# Editing a nanobody against a Pseudomonas acyl carrier protein

The target, an acyl carrier protein from Pseudomonas or one domain of it: MNLSRDDIATLWKKHLHVEIVTDQDNFFELGGDSIQVLHLVYELSAQYSTGMDVRLFFSNPTPAGLLAATTHSH

The starting nanobody (VHH): QVQLQESGGGLVQPGGSLRLSCAASGDVSSILLIGWYRQSPGKQRELVATILSSGSTSHVYSVKGRFTISRENAKNAWYLQMNSLKPEDTGVYYCHALSSDLEISWGQGTQVTVSS

Modelled complex:
């Protein structure tokens, strides 16, 4: 399964309780924490059958960064 | 594994300051994020501030402008500088770490009491 930009925006909205998401919205600046990272990893596996390169995500923890971090797990 | 030890808590009057420290040992290079949480009596543990291994920081609204999370470059230590303290800041403050293997580590906590 392939994540879309819209899927990732939905994940940001869901876990961070925001209504508008841009490709550069930082997960942690919007109030994300380590527990929400674990929930994100779980949801990627359960709903999208994909993993996340955690170190790569932390280097750019944005929607664009998540897209890059999930393509490596393939 | 990562082990964490907090220090720096104490009793302070409203308007006062404290600096909390979190010392890490073990597999410190695996740490992706350090966070400070606090737990007030009768409440659940809540996030206060985070710092990423990149140096990027964030603070919850209730402490912005008063608390600053930082890292000491020469040591495996992180700080929470707490200024303009209020009675509602009273609680046990915990340091935690998220490691690259997705393990979460917690310290034992340090008591902060803001009271006349």
């Amino acid at each position: 399964m392939n994540l879309s930009r819209d899927d990732i925006a939905t994940l940001w909205k869901k876990h961070l309780h925001v209504e508008i998401v841009t490709d550069q919205d930082n997960f942690f600046e919007l109030g994300g924490d380590s527990i929400q990272v674990l929930h994100l990893v779980y949801e990627l596996s359960a709903q999208y059958s994909t993993g996340m390169d955690v170190r790569l995500f932390f280097s750019n923890p944005t929607p664009a960064g998540l897209l890059a971090a999930t393509t490596h797990s393939h | 594994q990562v082990q964490l030890q907090e220090s720096g808590g104490g009793l302070v009057q409203p308007g006062g300051s404290l600096r909390l420290s979190c010392a890490a040992s073990g597999d410190v290079s695996s740490i992706l994020l350090i966070g400070w949480y606090r737990q007030s009596p009768g409440k659940q543990r809540e996030l206060v501030a985070t710092i990423l291994s990149s140096g990027s920081t964030s603070h919850v609204y209730s402490v912005k402008g008063r608390f600053t999370i930082s890292r000491e470059n020469a040591k495996n230590a992180w700080y929470l500088q707490m200024n303009s303290l209020k009675p509602e800041d009273t609680g046990v403050y915990y340091c935690h770490a998220l490691s690259s293997d997705l393990e979460i580590s917690w310290g034992q906590g340090t008591q902060v009491t803001v009271s006349s």

The site was largely helical. The target presented a hydrophobic surface made of Phe28, Ile35, Val37, Leu38, Val41, Val54 and Phe58, along with polar groups from Glu29, Ser34, Arg55 and the loop residue Asp33. The nanobody met it with all three CDRs and some framework residues. Numbering runs sequentially along each chain, without an antibody scheme.

All structures and binding changes described here are computed predictions, not experimental observations. Each mutant was compared with the working design, the best one up to that point.

## 1. Leu102→Asp

The edit Leu102→Asp, in CDR3, was predicted to destabilize the complex severely. The leucine had lain against the target's Leu38, Val41 and Val54, and the mutant could not be placed reliably. A carboxylate would probably pay heavily for shedding its water against such a nonpolar patch.

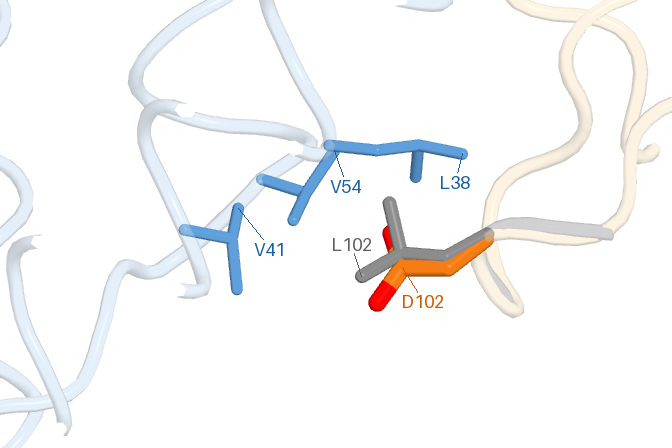
Leu102→Asp laid onto the earlier design's pose near target Leu38, Val41 and Val54, with the old side chain gray, the new one orange and target residues blue. These views use one predicted model apiece and draw its polar contacts as dashes; the description keeps to bonds found in a majority of the models.

## 2. Leu32→Trp

With Leu32→Trp in CDR1, the mutant came out far behind in the prediction. Leucine had nestled against Val54, Arg55 and Phe58 of the target. No dependable binding mode emerged for tryptophan, whose rigid indole may be too large for that space.

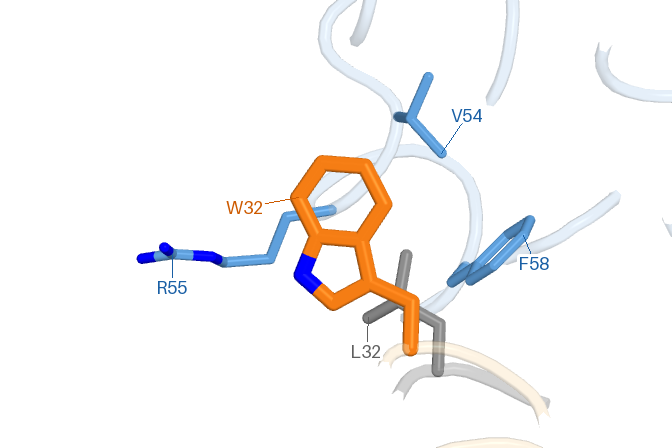
Leu32→Trp beside target Val54, Arg55 and Phe58.

## 3. Leu98→Asn

A large predicted destabilization followed Leu98→Asn in CDR3. The leucine had covered the target's Ser34, Val37 and Phe58, while the mutant's position was uncertain. Asparagine is branched much like leucine, but its amide needs hydrogen-bond partners that the valine and phenylalanine side chains are unlikely to supply.

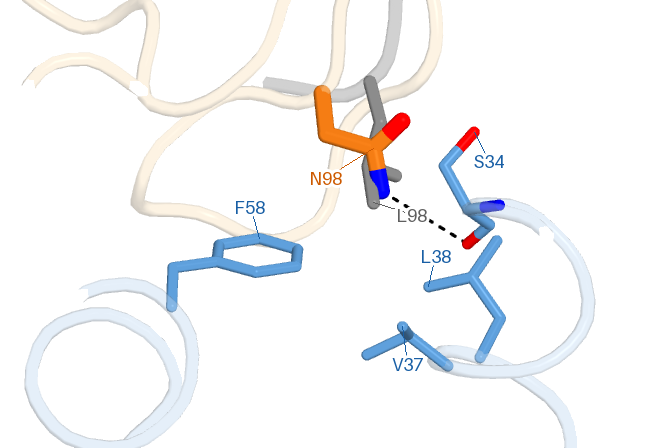
Leu98→Asn with target Ser34, Val37, Leu38 and Phe58.

## 4. Leu33→Phe and Ser100→Thr

Pairing Leu33→Phe in CDR1 with Ser100→Thr in CDR3 put the mutant behind in the prediction. Leu33 had rested on the target's Phe28 and Phe58, and Ser100 had hydrogen-bonded to its Arg55. Both edits add bulk, but with no trustworthy pose and neither tested alone, the loss could not be assigned.

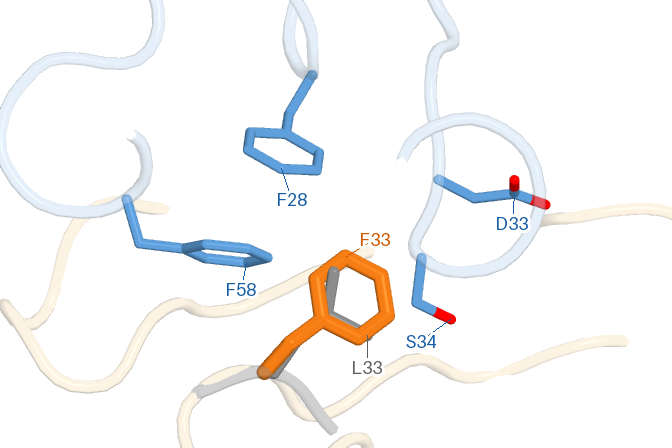
Leu33→Phe among target Phe28, Asp33, Ser34 and Phe58.

## 5. Leu33→Tyr

Leu33→Tyr, in CDR1, was predicted to stabilize the complex. Tyrosine kept the leucine's contacts with target Phe28 and Phe58 and also reached target Asp33 and Ser34. An aromatic ring with a polar tip plausibly suits this boundary between hydrophobic and polar surface, although no hydrogen bond was assigned to the hydroxyl. This mutant became the working design.

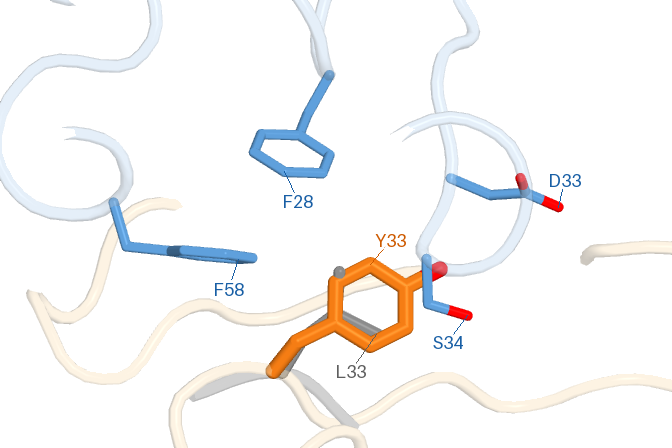
Leu33→Tyr among target Phe28, Asp33, Ser34 and Phe58.

## 6. Ser29→Gly

The CDR1 edit Ser29→Gly left the mutant essentially level in the prediction. Serine only grazed the target's Arg55, and glycine did the same, so there was apparently little to gain or lose at this peripheral position. The working design kept its serine.

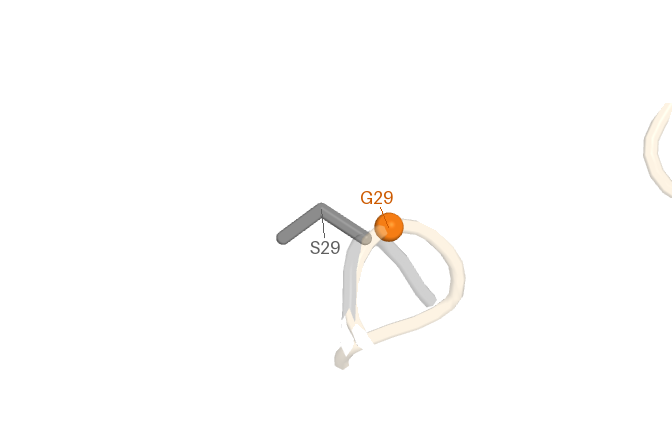
Ser29→Gly, with no target residue near enough to be drawn.

## 7. Tyr33→His and Leu102→Ile

Together, Tyr33→His in CDR1 and Leu102→Ile in CDR3 were predicted to destabilize the complex greatly. Tyrosine had spanned the target's Phe28, Asp33, Ser34 and Phe58, while leucine had covered its Leu38, Val41 and Val54. The mutant had no reliable placement. Histidine is shorter and more polar than tyrosine, and isoleucine branches closer to the backbone than leucine, so either or both could have spoiled the fit.

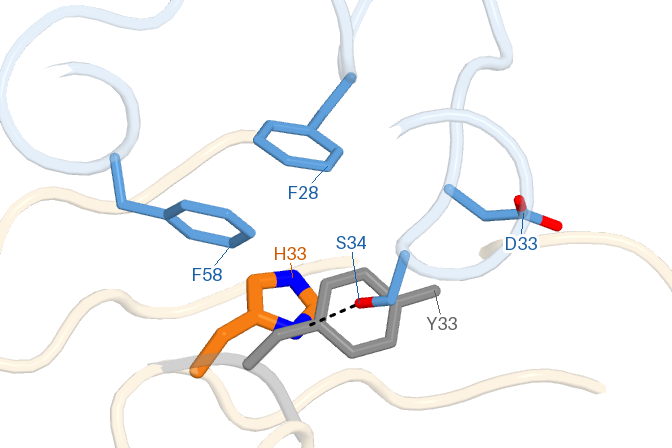
Tyr33→His with target Phe28, Asp33, Ser34 and Phe58.

## 8. Leu32→Arg and Ile104→Tyr

The mutant carrying Leu32→Arg in CDR1 and Ile104→Tyr in CDR3 came out behind in the prediction. Arginine still touched the target's Arg55 and Phe58, but it lost Val54 and brought a positive charge close to that of Arg55. Tyrosine, like the isoleucine, lay against target Leu38.

Elsewhere, the nanobody's Ser100 lost its hydrogen bond to target Arg55. Its His96 stopped packing against target Ser34, which gained a hydrogen bond from framework Tyr37. Charge repulsion is a reasonable suspect, though the edits were not separated.

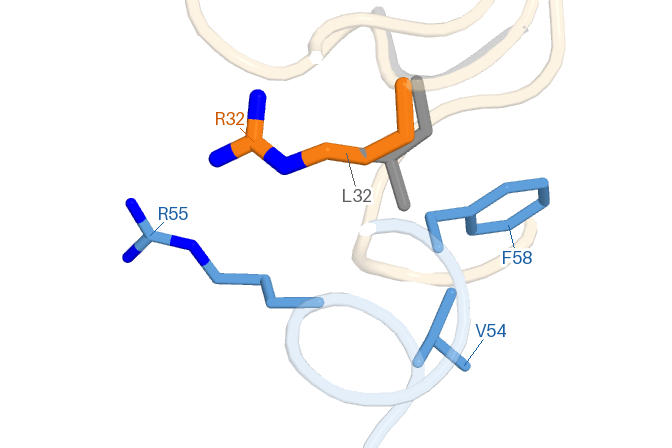
Leu32→Arg beside target Val54, Arg55 and Phe58.

## 9. Tyr33→Met

Tyr33→Met in CDR1 was predicted to destabilize the complex. Methionine retained the target's Phe28, Ser34 and Phe58 but not its Asp33, which the nanobody's framework Leu47 now touched. A flexible thioether probably fills this space less well than a flat ring, and it brings no hydroxyl to the polar edge.

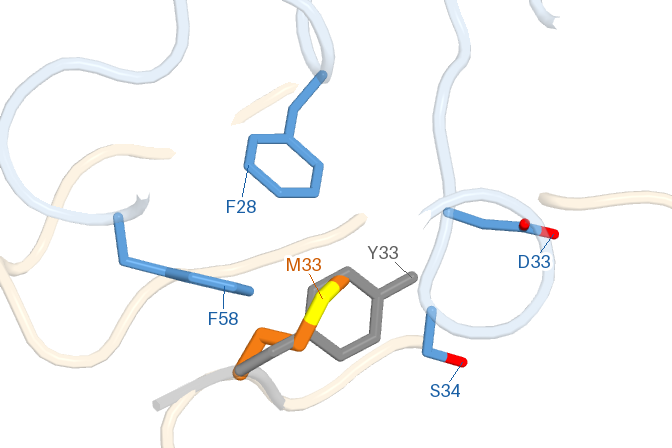
Tyr33→Met with target Phe28, Asp33, Ser34 and Phe58.

## 10. Leu32→Tyr and Leu98→Arg

Combining Leu32→Tyr in CDR1 with Leu98→Arg in CDR3 left the mutant far behind in the prediction. Both leucines had touched the target's Phe58, the first alongside Val54 and Arg55, the second alongside Ser34 and Val37. No convincing arrangement was found for the mutant. Extra bulk at 32 and a charge at 98 would each echo an earlier loss, but their shares are unknown.

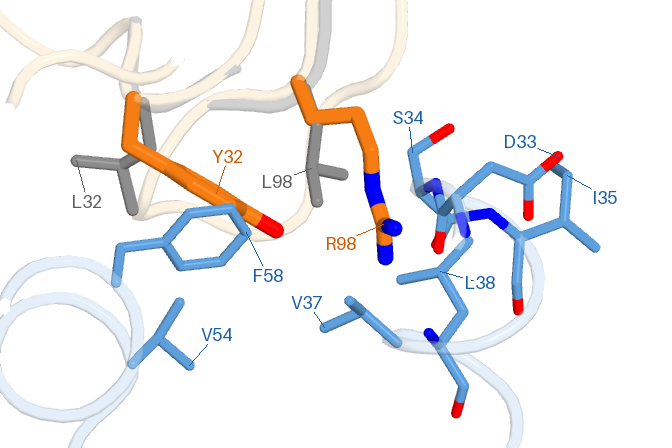
Leu98→Arg and Leu32→Tyr laid onto the earlier design's pose, with target Asp33, Ser34, Ile35, Val37, Leu38, Val54 and Phe58.

## 11. Leu52→Gln

In CDR2, Leu52→Gln came out behind in the prediction. Glutamine touched the same target residues as leucine, Phe28 and Phe58, while the nanobody's Leu102 lost contact with target Val41. An amide is probably a poorer neighbour for these rings than a hydrocarbon, so keeping a contact need not preserve its value.

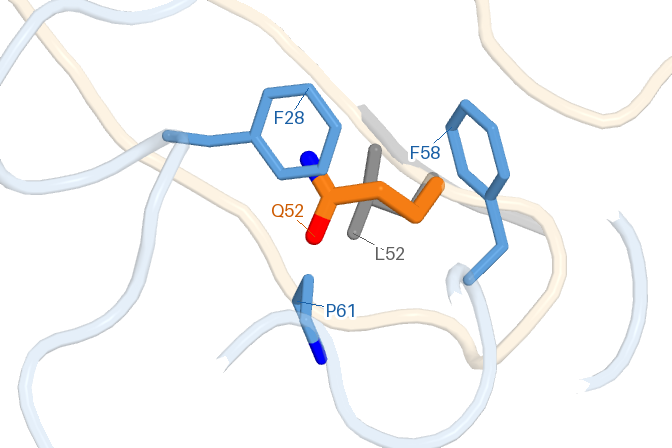
Leu52→Gln near target Phe28, Phe58 and Pro61.

## 12. Leu98→His

The CDR3 edit Leu98→His was predicted to destabilize the complex markedly. Where leucine had fitted against the target's Ser34, Val37 and Phe58, histidine gave no credible pose. Taken with the asparagine mutant, this suggested that the spot tolerates polar side chains poorly, though the ring's shape may also have mattered.

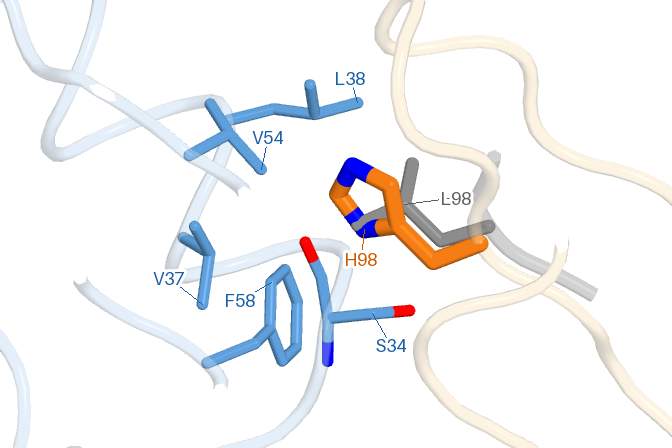
Leu98→His with target Ser34, Val37, Leu38, Val54 and Phe58.

## 13. Leu52→Ile

With Leu52→Ile in CDR2, the mutant came out ahead in the prediction. Isoleucine held on to the target's Phe28 and Phe58 and also touched Pro61. Unlike glutamine, it kept the position nonpolar, and its different branching may have fitted the surface more closely. The edit joined Tyr33 in the working design.

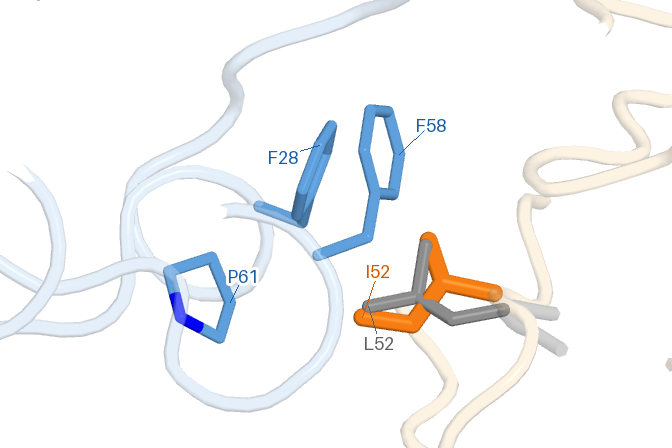
Leu52→Ile near target Phe28, Phe58 and Pro61.

## 14. Ser58→Met and Ile104→Leu

Ser58→Met in CDR2 and Ile104→Leu in CDR3 were together predicted to stabilize the complex. The serine had hydrogen-bonded to the backbone of target Phe28, and methionine gave up that bond to lie along the target's Phe28, Glu29 and Gly31. At 104, leucine touched target Leu38 just as isoleucine had. The broader packing of methionine may have outweighed an exposed hydrogen bond, but neither edit was tested alone. Both were carried into the working design.

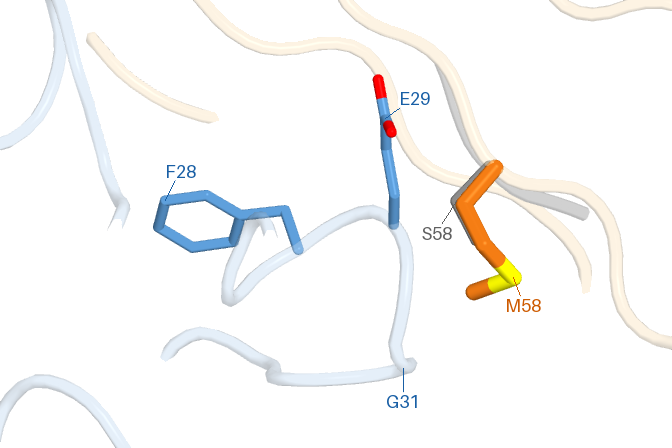
Ser58→Met along target Phe28, Glu29 and Gly31.

## 15. Tyr33→Leu

The CDR1 reversion Tyr33→Leu fell behind in the prediction. Leucine kept the target's Phe28 and Phe58 but gave up its Asp33 and Ser34. The nanobody's framework Tyr37 gained a hydrogen bond to target Asp33, which evidently did not compensate. This supported the idea that tyrosine's longer reach mattered, even with the later edits in place.

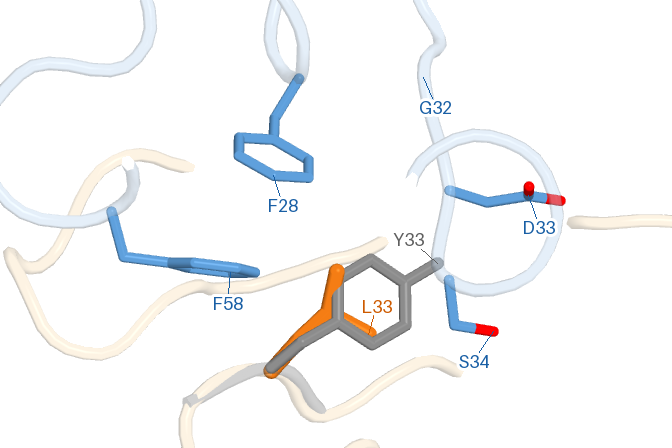
Tyr33→Leu with target Phe28, Gly32, Asp33, Ser34 and Phe58.

## 16. Ser56→Asn and Leu98→His

A large predicted destabilization came with Ser56→Asn in CDR2 and Leu98→His in CDR3. Serine had hydrogen-bonded to the target's Glu29, and leucine had covered its Ser34, Val37 and Phe58. The mutant could not be positioned with confidence. Histidine at 98 had already caused a large predicted loss by itself, so little could be learned about the asparagine.

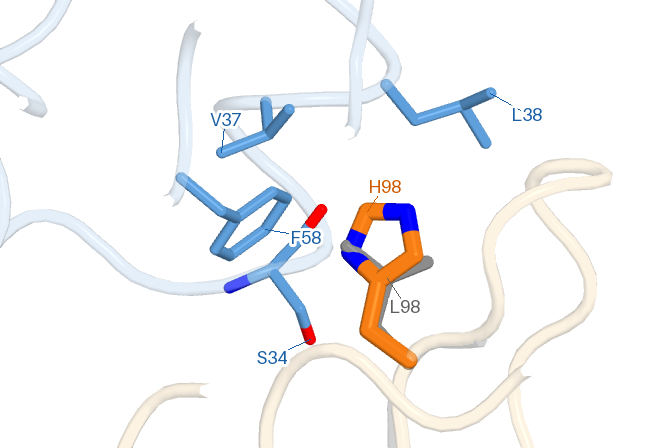
Leu98→His with target Ser34, Val37, Leu38 and Phe58.

## The final design

Mutant 14 was the best overall, carrying Leu33→Tyr, Leu52→Ile, Ser58→Met and Ile104→Leu. It came out far ahead of the starting nanobody in the prediction, with moderate confidence in the modelled interface. The contact between its Ile52 and target Pro61 was absent from the final model, so that contact is a tentative explanation for the isoleucine's gain.

The final sequence: QVQLQESGGGLVQPGGSLRLSCAASGDVSSILYIGWYRQSPGKQRELVATIISSGSTMHVYSVKGRFTISRENAKNAWYLQMNSLKPEDTGVYYCHALSSDLELSWGQGTQVTVSS

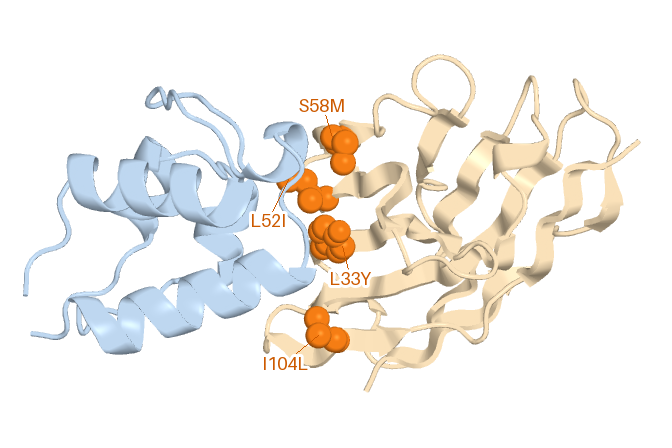
The whole final complex, with the target pale blue, the nanobody pale orange and side chains that differ from the start shown as orange spheres.

## What this target wants from a binder

The predictions favor close hydrophobic packing around the target's Phe58 and the neighbouring helical surface. Leucines at nanobody positions 32, 98 and 102 carried much of this, covering Phe58, Val37, Leu38, Val41 and Val54 between them. Nanobody position 33 did best with tyrosine, which linked target Phe28 and Phe58 to the polar Asp33 and Ser34. Position 52 favored a branched hydrocarbon, with isoleucine ahead of leucine. Methionine at 58 and leucine at 104 were favored as a pair.

Around that core, the final model had hydrogen bonds from the nanobody's Ser56, His96 and Ser100 to the target's Glu29, Ser34 and Arg55, respectively. Their individual worth was not isolated.

On the nanobody, the predictions argue against polar side chains at 52 and 98, aspartate at 102, a group as bulky as tryptophan at 32, and leucine or methionine in place of Tyr33. More tentatively, because it came in a double mutant, they also disfavor a positive charge beside the target's Arg55.